Designing a nanobody against MIX23

The target was protein MIX23 from the nematode Bursaphelenchus, or possibly one domain of it. The site lay on helices from two stretches of the chain, one largely charged and the other mixing hydrophobic and polar side chains.

Target sequence: MSDVPPVDCLDLSDFQRVINKLRDLEDKVSLRLNCELPTYSFPKNAKEICERFQKELAEIRRQRLNVMYNCLRENQQFVNLRKDKEEGQPLLTTIMGNLRFIRNEETVDEIIRAQTDQTANERCKKAELNP

Starting nanobody (VHH) sequence: QVQLQESGGGLVQAGDSLRLSCAASGRTFSDSYMGWFRQAPGKEREFVAASRSITYYADSVKGRFTISRNNAKNTVYLQMNSLKPEDTAVYYCVAIVRVYDDSEDEGKYVMYWGQGTQVTVSS

Structure prediction before any mutation:
């Protein structure tokens, strides 16, 4: 996999840009799987194709979830260090909003992964049974 | 821009069934992800079920819950059978739509949440 650019976790726009790039990579893997599985030139290779795509998805997801976890941690640490002294300050309020946004992005990610997994598993199961 | 309205929650006994509905207004949802999350008291929200082209379920509800949708009515349903006290939670309808910003080539996912509907399962 290509390197993911560094993320400024306190900058929500930067976080969202990186997450969306990593989601786009997952979408592209799904498109390639759909293109490769129906080929008759490789009837025995469906298992190998599916295993390769599962490894690609796992790596993309590992990177994406690491970014989400790291950014959630960094914003939470910022809040924890300052909430007693800086209640009501605009920067602290913004960082608390980042936490809510990142948790919502985790929720989006869970649904996207669920749909990708179901589609890929059904395609791979069908291709392995009817090469 | 998108509004989601849940209905069908209530108080039931263990073993009962409920059907939740979620009507969407605004956009057509035929190519959107639609789903359900729930949040029990003192716990984080958790995924329950999602639907787009196919359906997917959390392990804790497989075999008991069924998600379905009527795209003509922009409505998603959650049929909940064999309810347990552990299913007690606020159930949220969610819609996830991919949108493209003029300044972005890659789309981004936007999540819309309903207000939630309470499901309480007594023993």
């Amino acid at each position: 996999m290509s390197d993911v650019p560094p993320v400024d976790c306190l900058d929500l726009s930067d976080f969202q840009r990186v997450i969306n790039k990593l989601r786009d990579l997952e979408d592209k893997v799904s498109l390639r799987l759909n293109c490769e599985l129906p080929t008759y030139s490789f009837p025995k290779n469906a298992k190998e194709i599916c295993e390769r795509f599962q490894k690609e998805l796992a790596e993309i997801r590992r990177q994406r979830l690491n970014v989400m976890y790291n950014c959630l941690r960094e914003n939470q640490q910022f809040v924890n260090l300052r909430k007693d002294k800086e209640e009501g300050q605009p920067l602290l309020t913004t960082i608390m909003g980042n936490l809510r946004f990142i948790r919502n992005e985790e929720t989006v990610d869970e649904i996207i992964r669920a749909q990708t997994d179901q589609t890929a598993n059904e395609r791979c199961k069908k291709a392995e049974l009817n090469p | 821009q998108v509004q989601l309205q849940e209905s069908g929650g209530g108080l039931v006994q263990a073993g009962d069934s409920l059907r939740l509905s979620c009507a969407a207004s605004g956009r057509t949802f035929s190519d959107s992800y639609m789903g359900w999350f729930r949040q029990a008291p003192g716990k984080e929200r958790e995924f329950v079920a999602a639907s787009r082209s196919i359906t997917y379920y959390a392990d804790s509800v497989k075999g008991r819950f069924t998600i379905s949708r009527n795209n003509a009515k922009n409505t998603v349903y959650l049929q909940m059978n064999s309810l347990k006290p552990e299913d007690t939670a606020v159930y949220y309808c969610v819609a996830i739509v991919r949108v493209y910003d003029d300044s972005e080539d890659e789309g981004k996912y936007v999540m819309y949440w309903g207000q939630g509907t309470q499901v309480t399962v007594s023993s």

All structures and effects on binding were computed rather than measured. Residues are numbered sequentially along each chain, not by an antibody scheme.

1. The first design put glutamine in place of the binder's Arg52, in CDR2, and tyrosine in place of Glu106, in CDR3. Their original contacts were unknown, because the starting nanobody could not be placed reliably on the target. The design was a better predicted binder, and both edits were kept. Tyr106 lay against target Arg17, Asn20 and Lys21, while Gln52 only grazed target Gln115. The aromatic ring may have supplied a useful packing surface, but neither edit was tested alone.

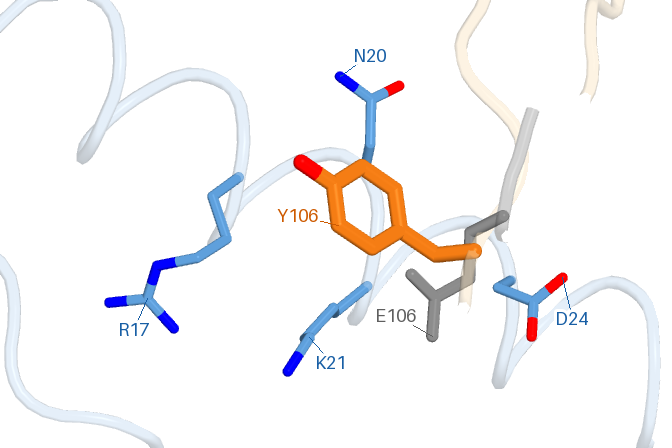
Tyrosine (new, orange) in place of Glu106 (old, gray), with target Arg17, Asn20, Lys21 and Asp24 in blue. Only one of the repeated predictions is pictured each time, with dashes for its possible hydrogen bonds; the text follows the consensus of the predictions, so the two can differ.

2. Phenylalanine went in place of CDR3's Tyr109, which packed against target Arg23, Val108 and Ile112, hydrogen-bonded to Asp27 and made a backbone hydrogen bond to Asn20. The edit was predicted to be harmful and was dropped. No dependable pose emerged. Phenylalanine lacks only the hydroxyl, so the bond to Asp27 probably mattered.

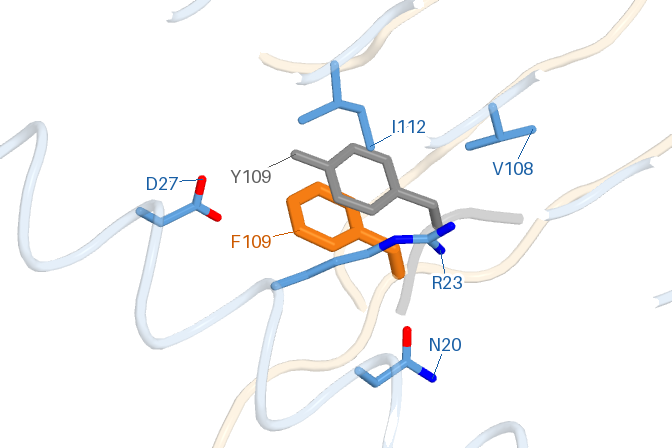
Phenylalanine in place of Tyr109, with target Asn20, Arg23, Asp27, Val108 and Ile112.

3. In CDR2, phenylalanine was tried in place of Tyr56, which rested on target Ala114. This was predicted to be harmless but brought no gain, so tyrosine stayed. The new ring also rested on Ala114, suggesting that this hydroxyl contributed little.

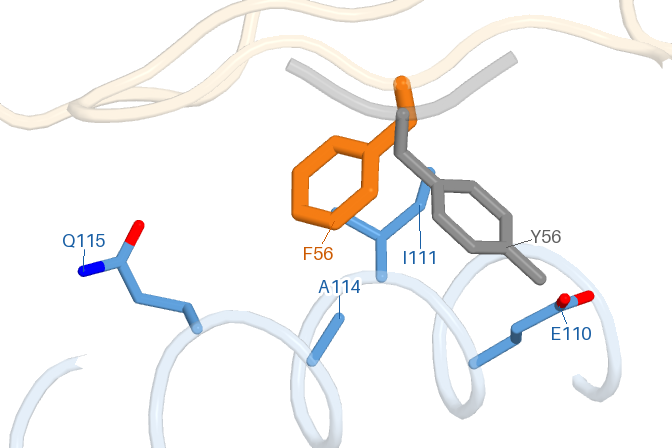
Phenylalanine in place of Tyr56, with target Glu110, Ile111, Ala114 and Gln115.

4. Two CDR3 edits came together: arginine in place of Tyr106 and leucine in place of Tyr109. The former tyrosine touched target Arg17, Asn20 and Lys21, and the latter Asn20, Arg23, Asp27, Val108 and Ile112. The design scored far below the best design so far and was discarded. Its position on the target was uncertain. Losing both rings, or bringing a positive charge near Arg17 and Lys21, could have been responsible.

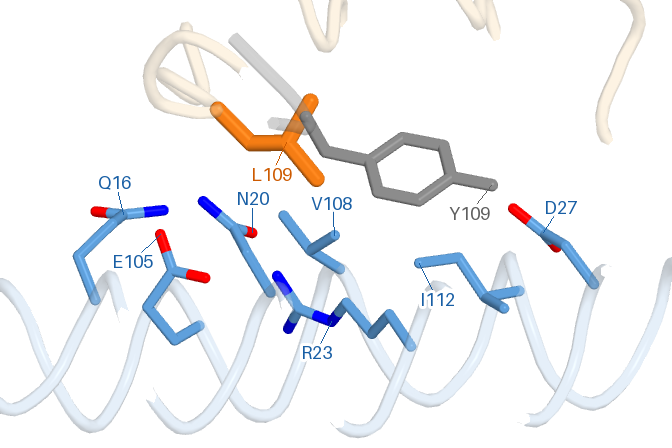
Leucine in place of Tyr109, with target residues including Asn20, Arg23, Asp27, Val108 and Ile112.

5. Arginine was put in place of CDR3's Gly107, which lightly brushed target Asn20 and Asp24. Predicted affinity decreased sharply, and glycine was retained. The model gave no trustworthy contacts. Although a positive charge might seem suited to Asp24, the loop may have needed glycine's small size or backbone freedom.

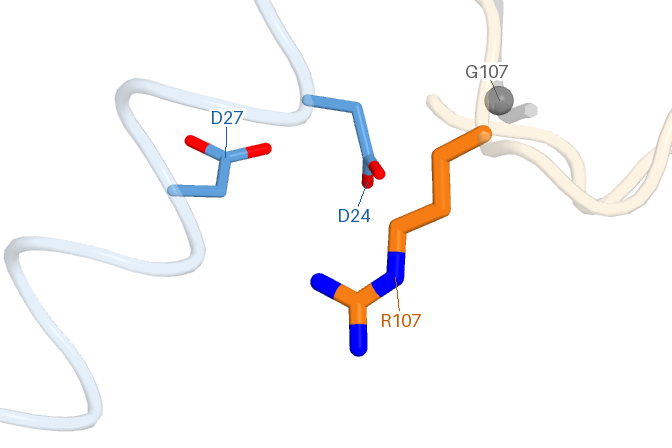
Arginine in place of Gly107, with target Asp24 and Asp27.

6. Glutamine was then tried in place of the same Gly107, beside target Asn20 and Asp24. The result was a poorer predicted binder and was set aside. Again the pose was unresolved. That a neutral side chain also did worse pointed to size or loop shape rather than charge alone.

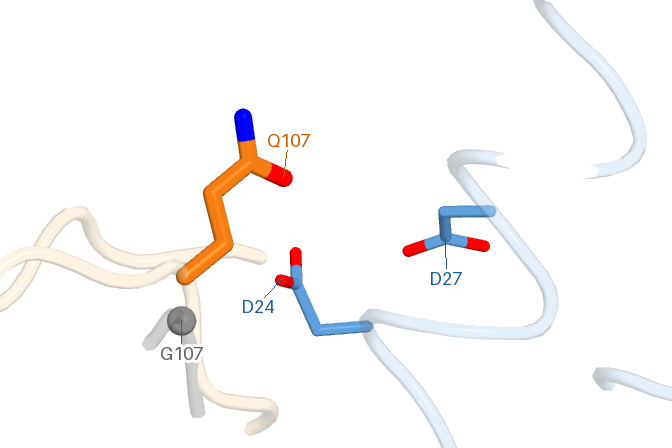
Glutamine in place of Gly107, with target Asp24 and Asp27.

7. Asparagine went in place of CDR3's Lys108, which leaned on target Asn20. The edit was predicted to be damaging and was not kept. Without a reliable complex, the contacts offered no explanation, though the shorter side chain may have lost lysine's packing.

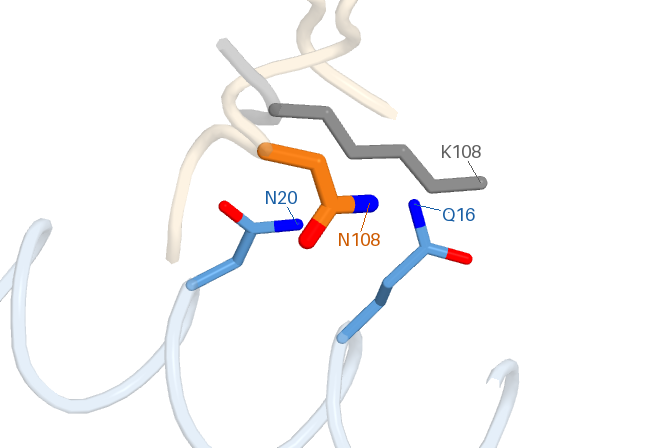
Asparagine in place of Lys108, with target Gln16 and Asn20.

8. This design had lysine in place of the binder's Tyr56, the neighbor of target Ala114. The edit was predicted to be tolerated, with no clear gain, and was not carried forward. Lys56 packed against target Glu110 and formed a salt bridge with it. The charge pair perhaps made up for the missing ring.

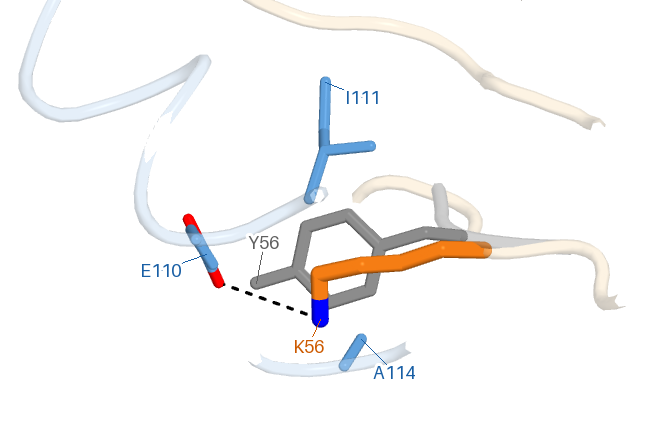
Lysine in place of Tyr56, with target Glu110, Ile111 and Ala114.

9. In CDR1, isoleucine was put in place of Tyr33, which contacted target Ile111, Ile112 and Gln115. Predicted affinity increased, and this became the best design so far. Ile33 still met Ile111 and Gln115 but no longer Ile112, so added contact did not explain the gain. A compact aliphatic side chain may have fitted this hydrophobic patch more comfortably.

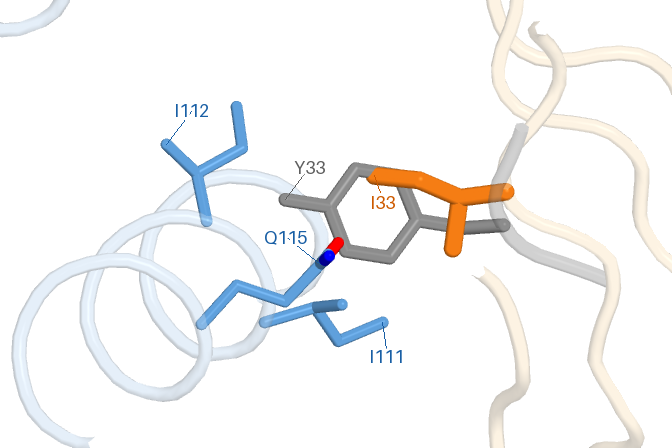
Isoleucine in place of Tyr33, with target Ile111, Ile112 and Gln115.

10. Lysine went in place of CDR3's Arg98, which formed salt bridges with target Asp24 and Asp27. The edit was predicted to be advantageous and was kept. Lys98 preserved both bridges. Elsewhere, binder Phe47 gained packing with target Thr107, binder Ala50 met target Ile111, and binder Ser53 gained a backbone hydrogen bond to target Gln115. Binder Ile33, Phe37 and Tyr106 lost contact with target Gln115, Ile111 and Arg17, respectively. The smaller cation may have let the interface settle differently.

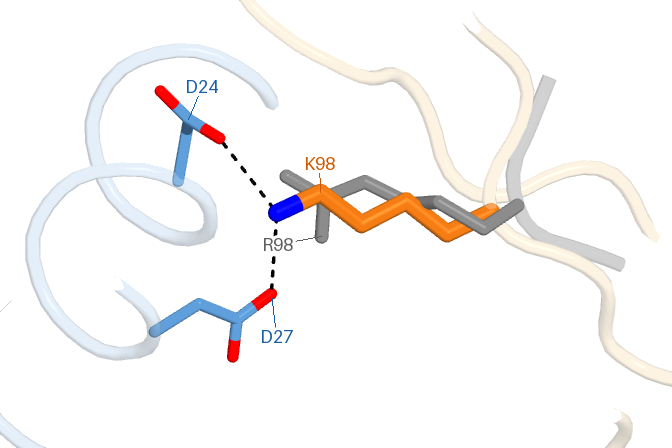
Lysine in place of Arg98, with target Asp24 and Asp27.

11. Lysine was next put in place of CDR3's Ile96, which sat against target Val108. This made a far poorer predicted binder, and isoleucine stayed. No convincing pose was found. Burying a charge against a hydrophobic surface was the likely cost.

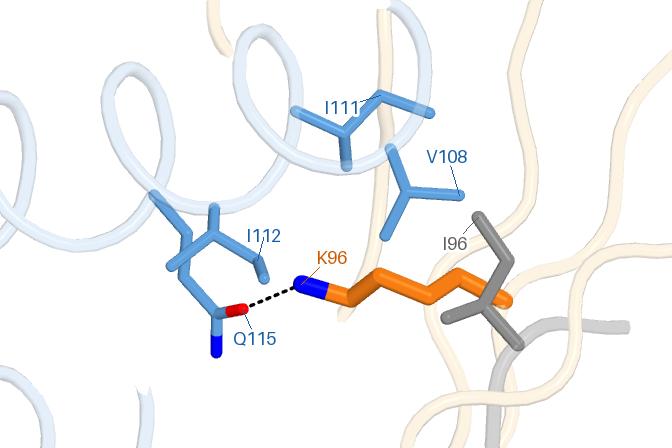
Lysine in place of Ile96, with target Val108, Ile111, Ile112 and Gln115.

12. Proline was tried in place of CDR2's Ala50, which packed against target Ile111. The design scored below the best design so far and was dropped. Pro50 only skimmed target Ala114. Binder Ile33 and Ile96 gained contact with target Gln115 and Ile111, respectively, but binder Phe47 left target Thr107, and binder Ser53 lost its hydrogen bonds to Gln115. Proline may have distorted the backbone leading into the loop.

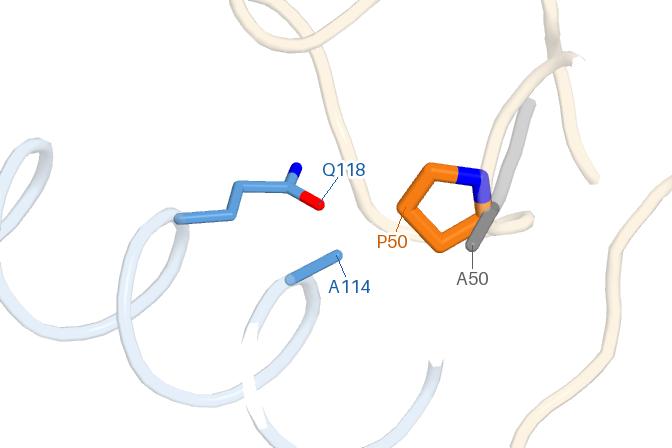
Proline in place of Ala50, with the old binder laid onto the new pose and target Ala114 and Gln118 drawn.

13. Phenylalanine in place of the binder's Tyr109 came up again, now alongside Ile33 and Lys98. The tyrosine packed against target Arg23, Asp27 and Ile112 and hydrogen-bonded to Asn20 and Asp27. Predicted affinity decreased, so tyrosine remained. Phe109 kept the backbone bond to Asn20 and the packing with Arg23 and Ile112, but lost Asp27, again implicating the hydroxyl. Binder Ile33 also lost target Ile111, and binder Ile54 its backbone bond to target Gln115.

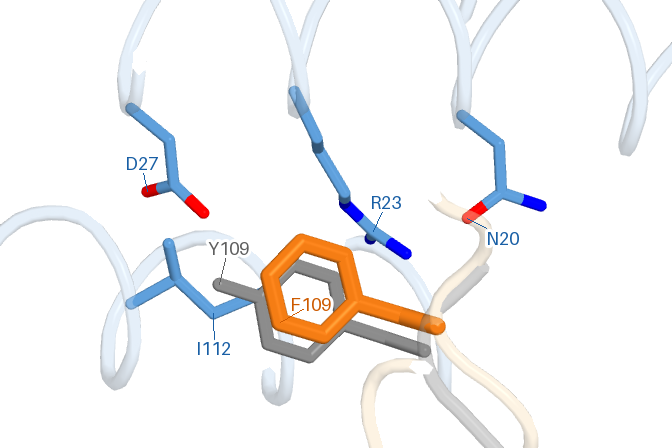
Phenylalanine in place of Tyr109, with target Asn20, Arg23, Asp27 and Ile112.

14. Proline went in place of CDR2's Thr55, which had no consistent contact with the target. The edit was predicted to be helpful and was carried forward. Pro55 had no consistent contact either. However, binder Ile33 regained target Ile112 and Gln115, and binder Gln52 gained a backbone hydrogen bond to Gln115, which in turn lost a hydrogen bond from binder Ser53 and packing from binder Ile54. Proline probably acted indirectly, by holding the loop in a favorable shape.

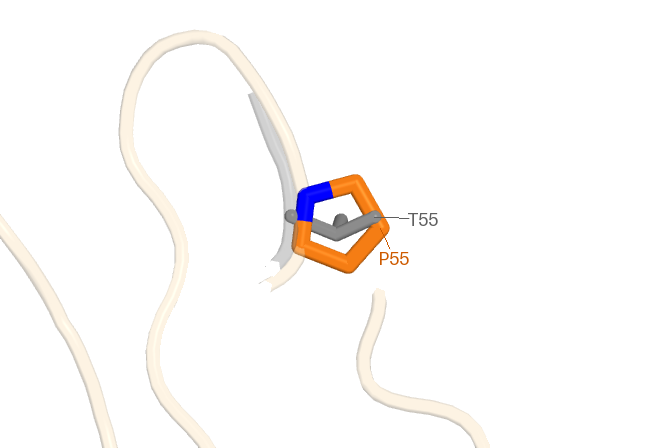
Proline in place of Thr55, with no target residue close enough to be drawn.

15. This design combined phenylalanine in place of the binder's Tyr56 with arginine in place of Lys98. By now Tyr56 hydrogen-bonded to target Glu110 and packed against Glu110, Ile111 and Ala114, while Lys98 bridged target Asp24 and Asp27. The pair was predicted to be highly damaging, and neither edit was kept. Phe56 retained the packing without the hydrogen bond, and Arg98 retained both bridges and pressed against Asp27. At target Gln115, binder Ser53 gained a hydrogen bond and binder Ile33 lost contact. Reversing the earlier gain at 98 plausibly contributed, and the hydroxyl at 56 may have come to matter, but the effects could not be separated.

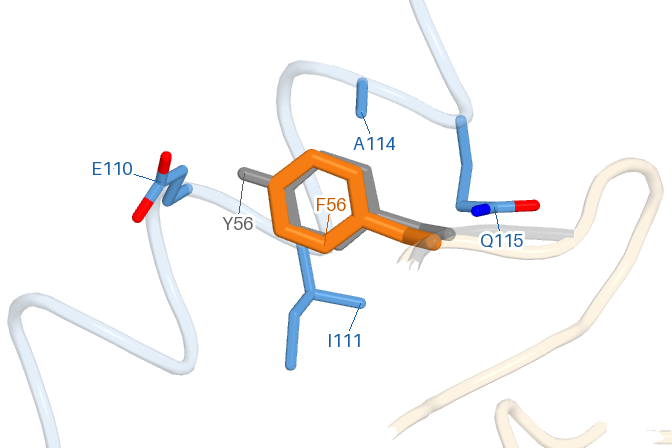
Phenylalanine in place of Tyr56, with target Glu110, Ile111, Ala114 and Gln115.

16. Asparagine was put in place of CDR1's Ile33, which touched target Ile111, Ile112 and Gln115. The design scored far below the best design so far and was discarded. Asn33 reached only Ile111. Binder Ser53 lost its backbone bond to Gln115, and binder Tyr56 its packing with Ile111. A small polar amide was probably a poor match for the target's isoleucines.

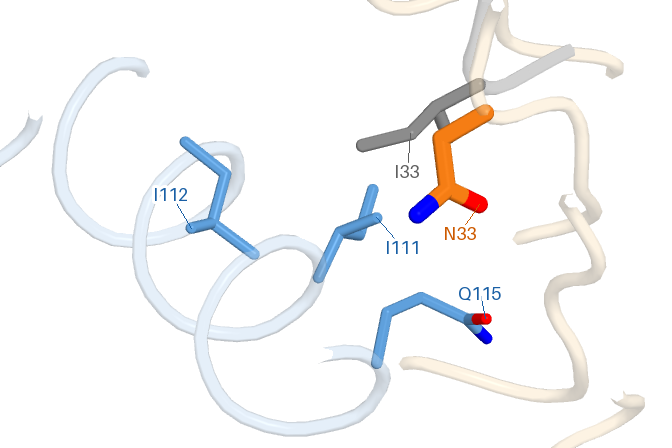
Asparagine in place of Ile33, with target Ile111, Ile112 and Gln115.

The best design overall was design 14, carrying Ile33, Gln52, Pro55, Lys98 and Tyr106. It was a far better predicted binder than the start, and its interface was modelled with confidence.

Final sequence: QVQLQESGGGLVQAGDSLRLSCAASGRTFSDSIMGWFRQAPGKEREFVAASQSIPYYADSVKGRFTISRNNAKNTVYLQMNSLKPEDTAVYYCVAIVKVYDDSEDYGKYVMYWGQGTQVTVSS

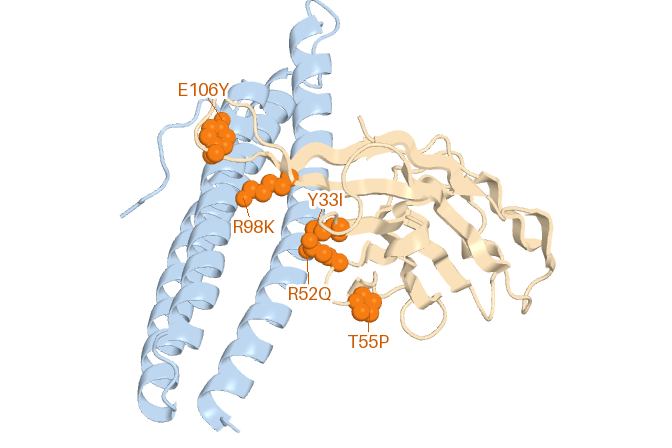
The final complex, with the target pale blue, the binder pale orange and the side chains that differ from the start as orange spheres.

On the target's charged helix, the predictions favored a CDR3 with lysine at 98, pairing with target Asp24 and Asp27, and tyrosine at 109, offering its hydroxyl to Asp27. They also favored keeping binder Gly107 and Lys108. Binder Tyr106 packed here too, although its benefit was never separated from that of Gln52.

On the target surface around Val108, Ile111 and Ile112, they favored aliphatic side chains: isoleucine at binder positions 33 and 96, and alanine at 50. Binder residues 52 to 54 made backbone hydrogen bonds to target Gln115, apparently supported by proline at 55. Position 56 accepted phenylalanine or lysine early on, but tyrosine was the safer choice in the final setting.

The predictions argued against asparagine at 33, lysine at 96, proline at 50, long side chains at 107 and removal of the hydroxyl at 109.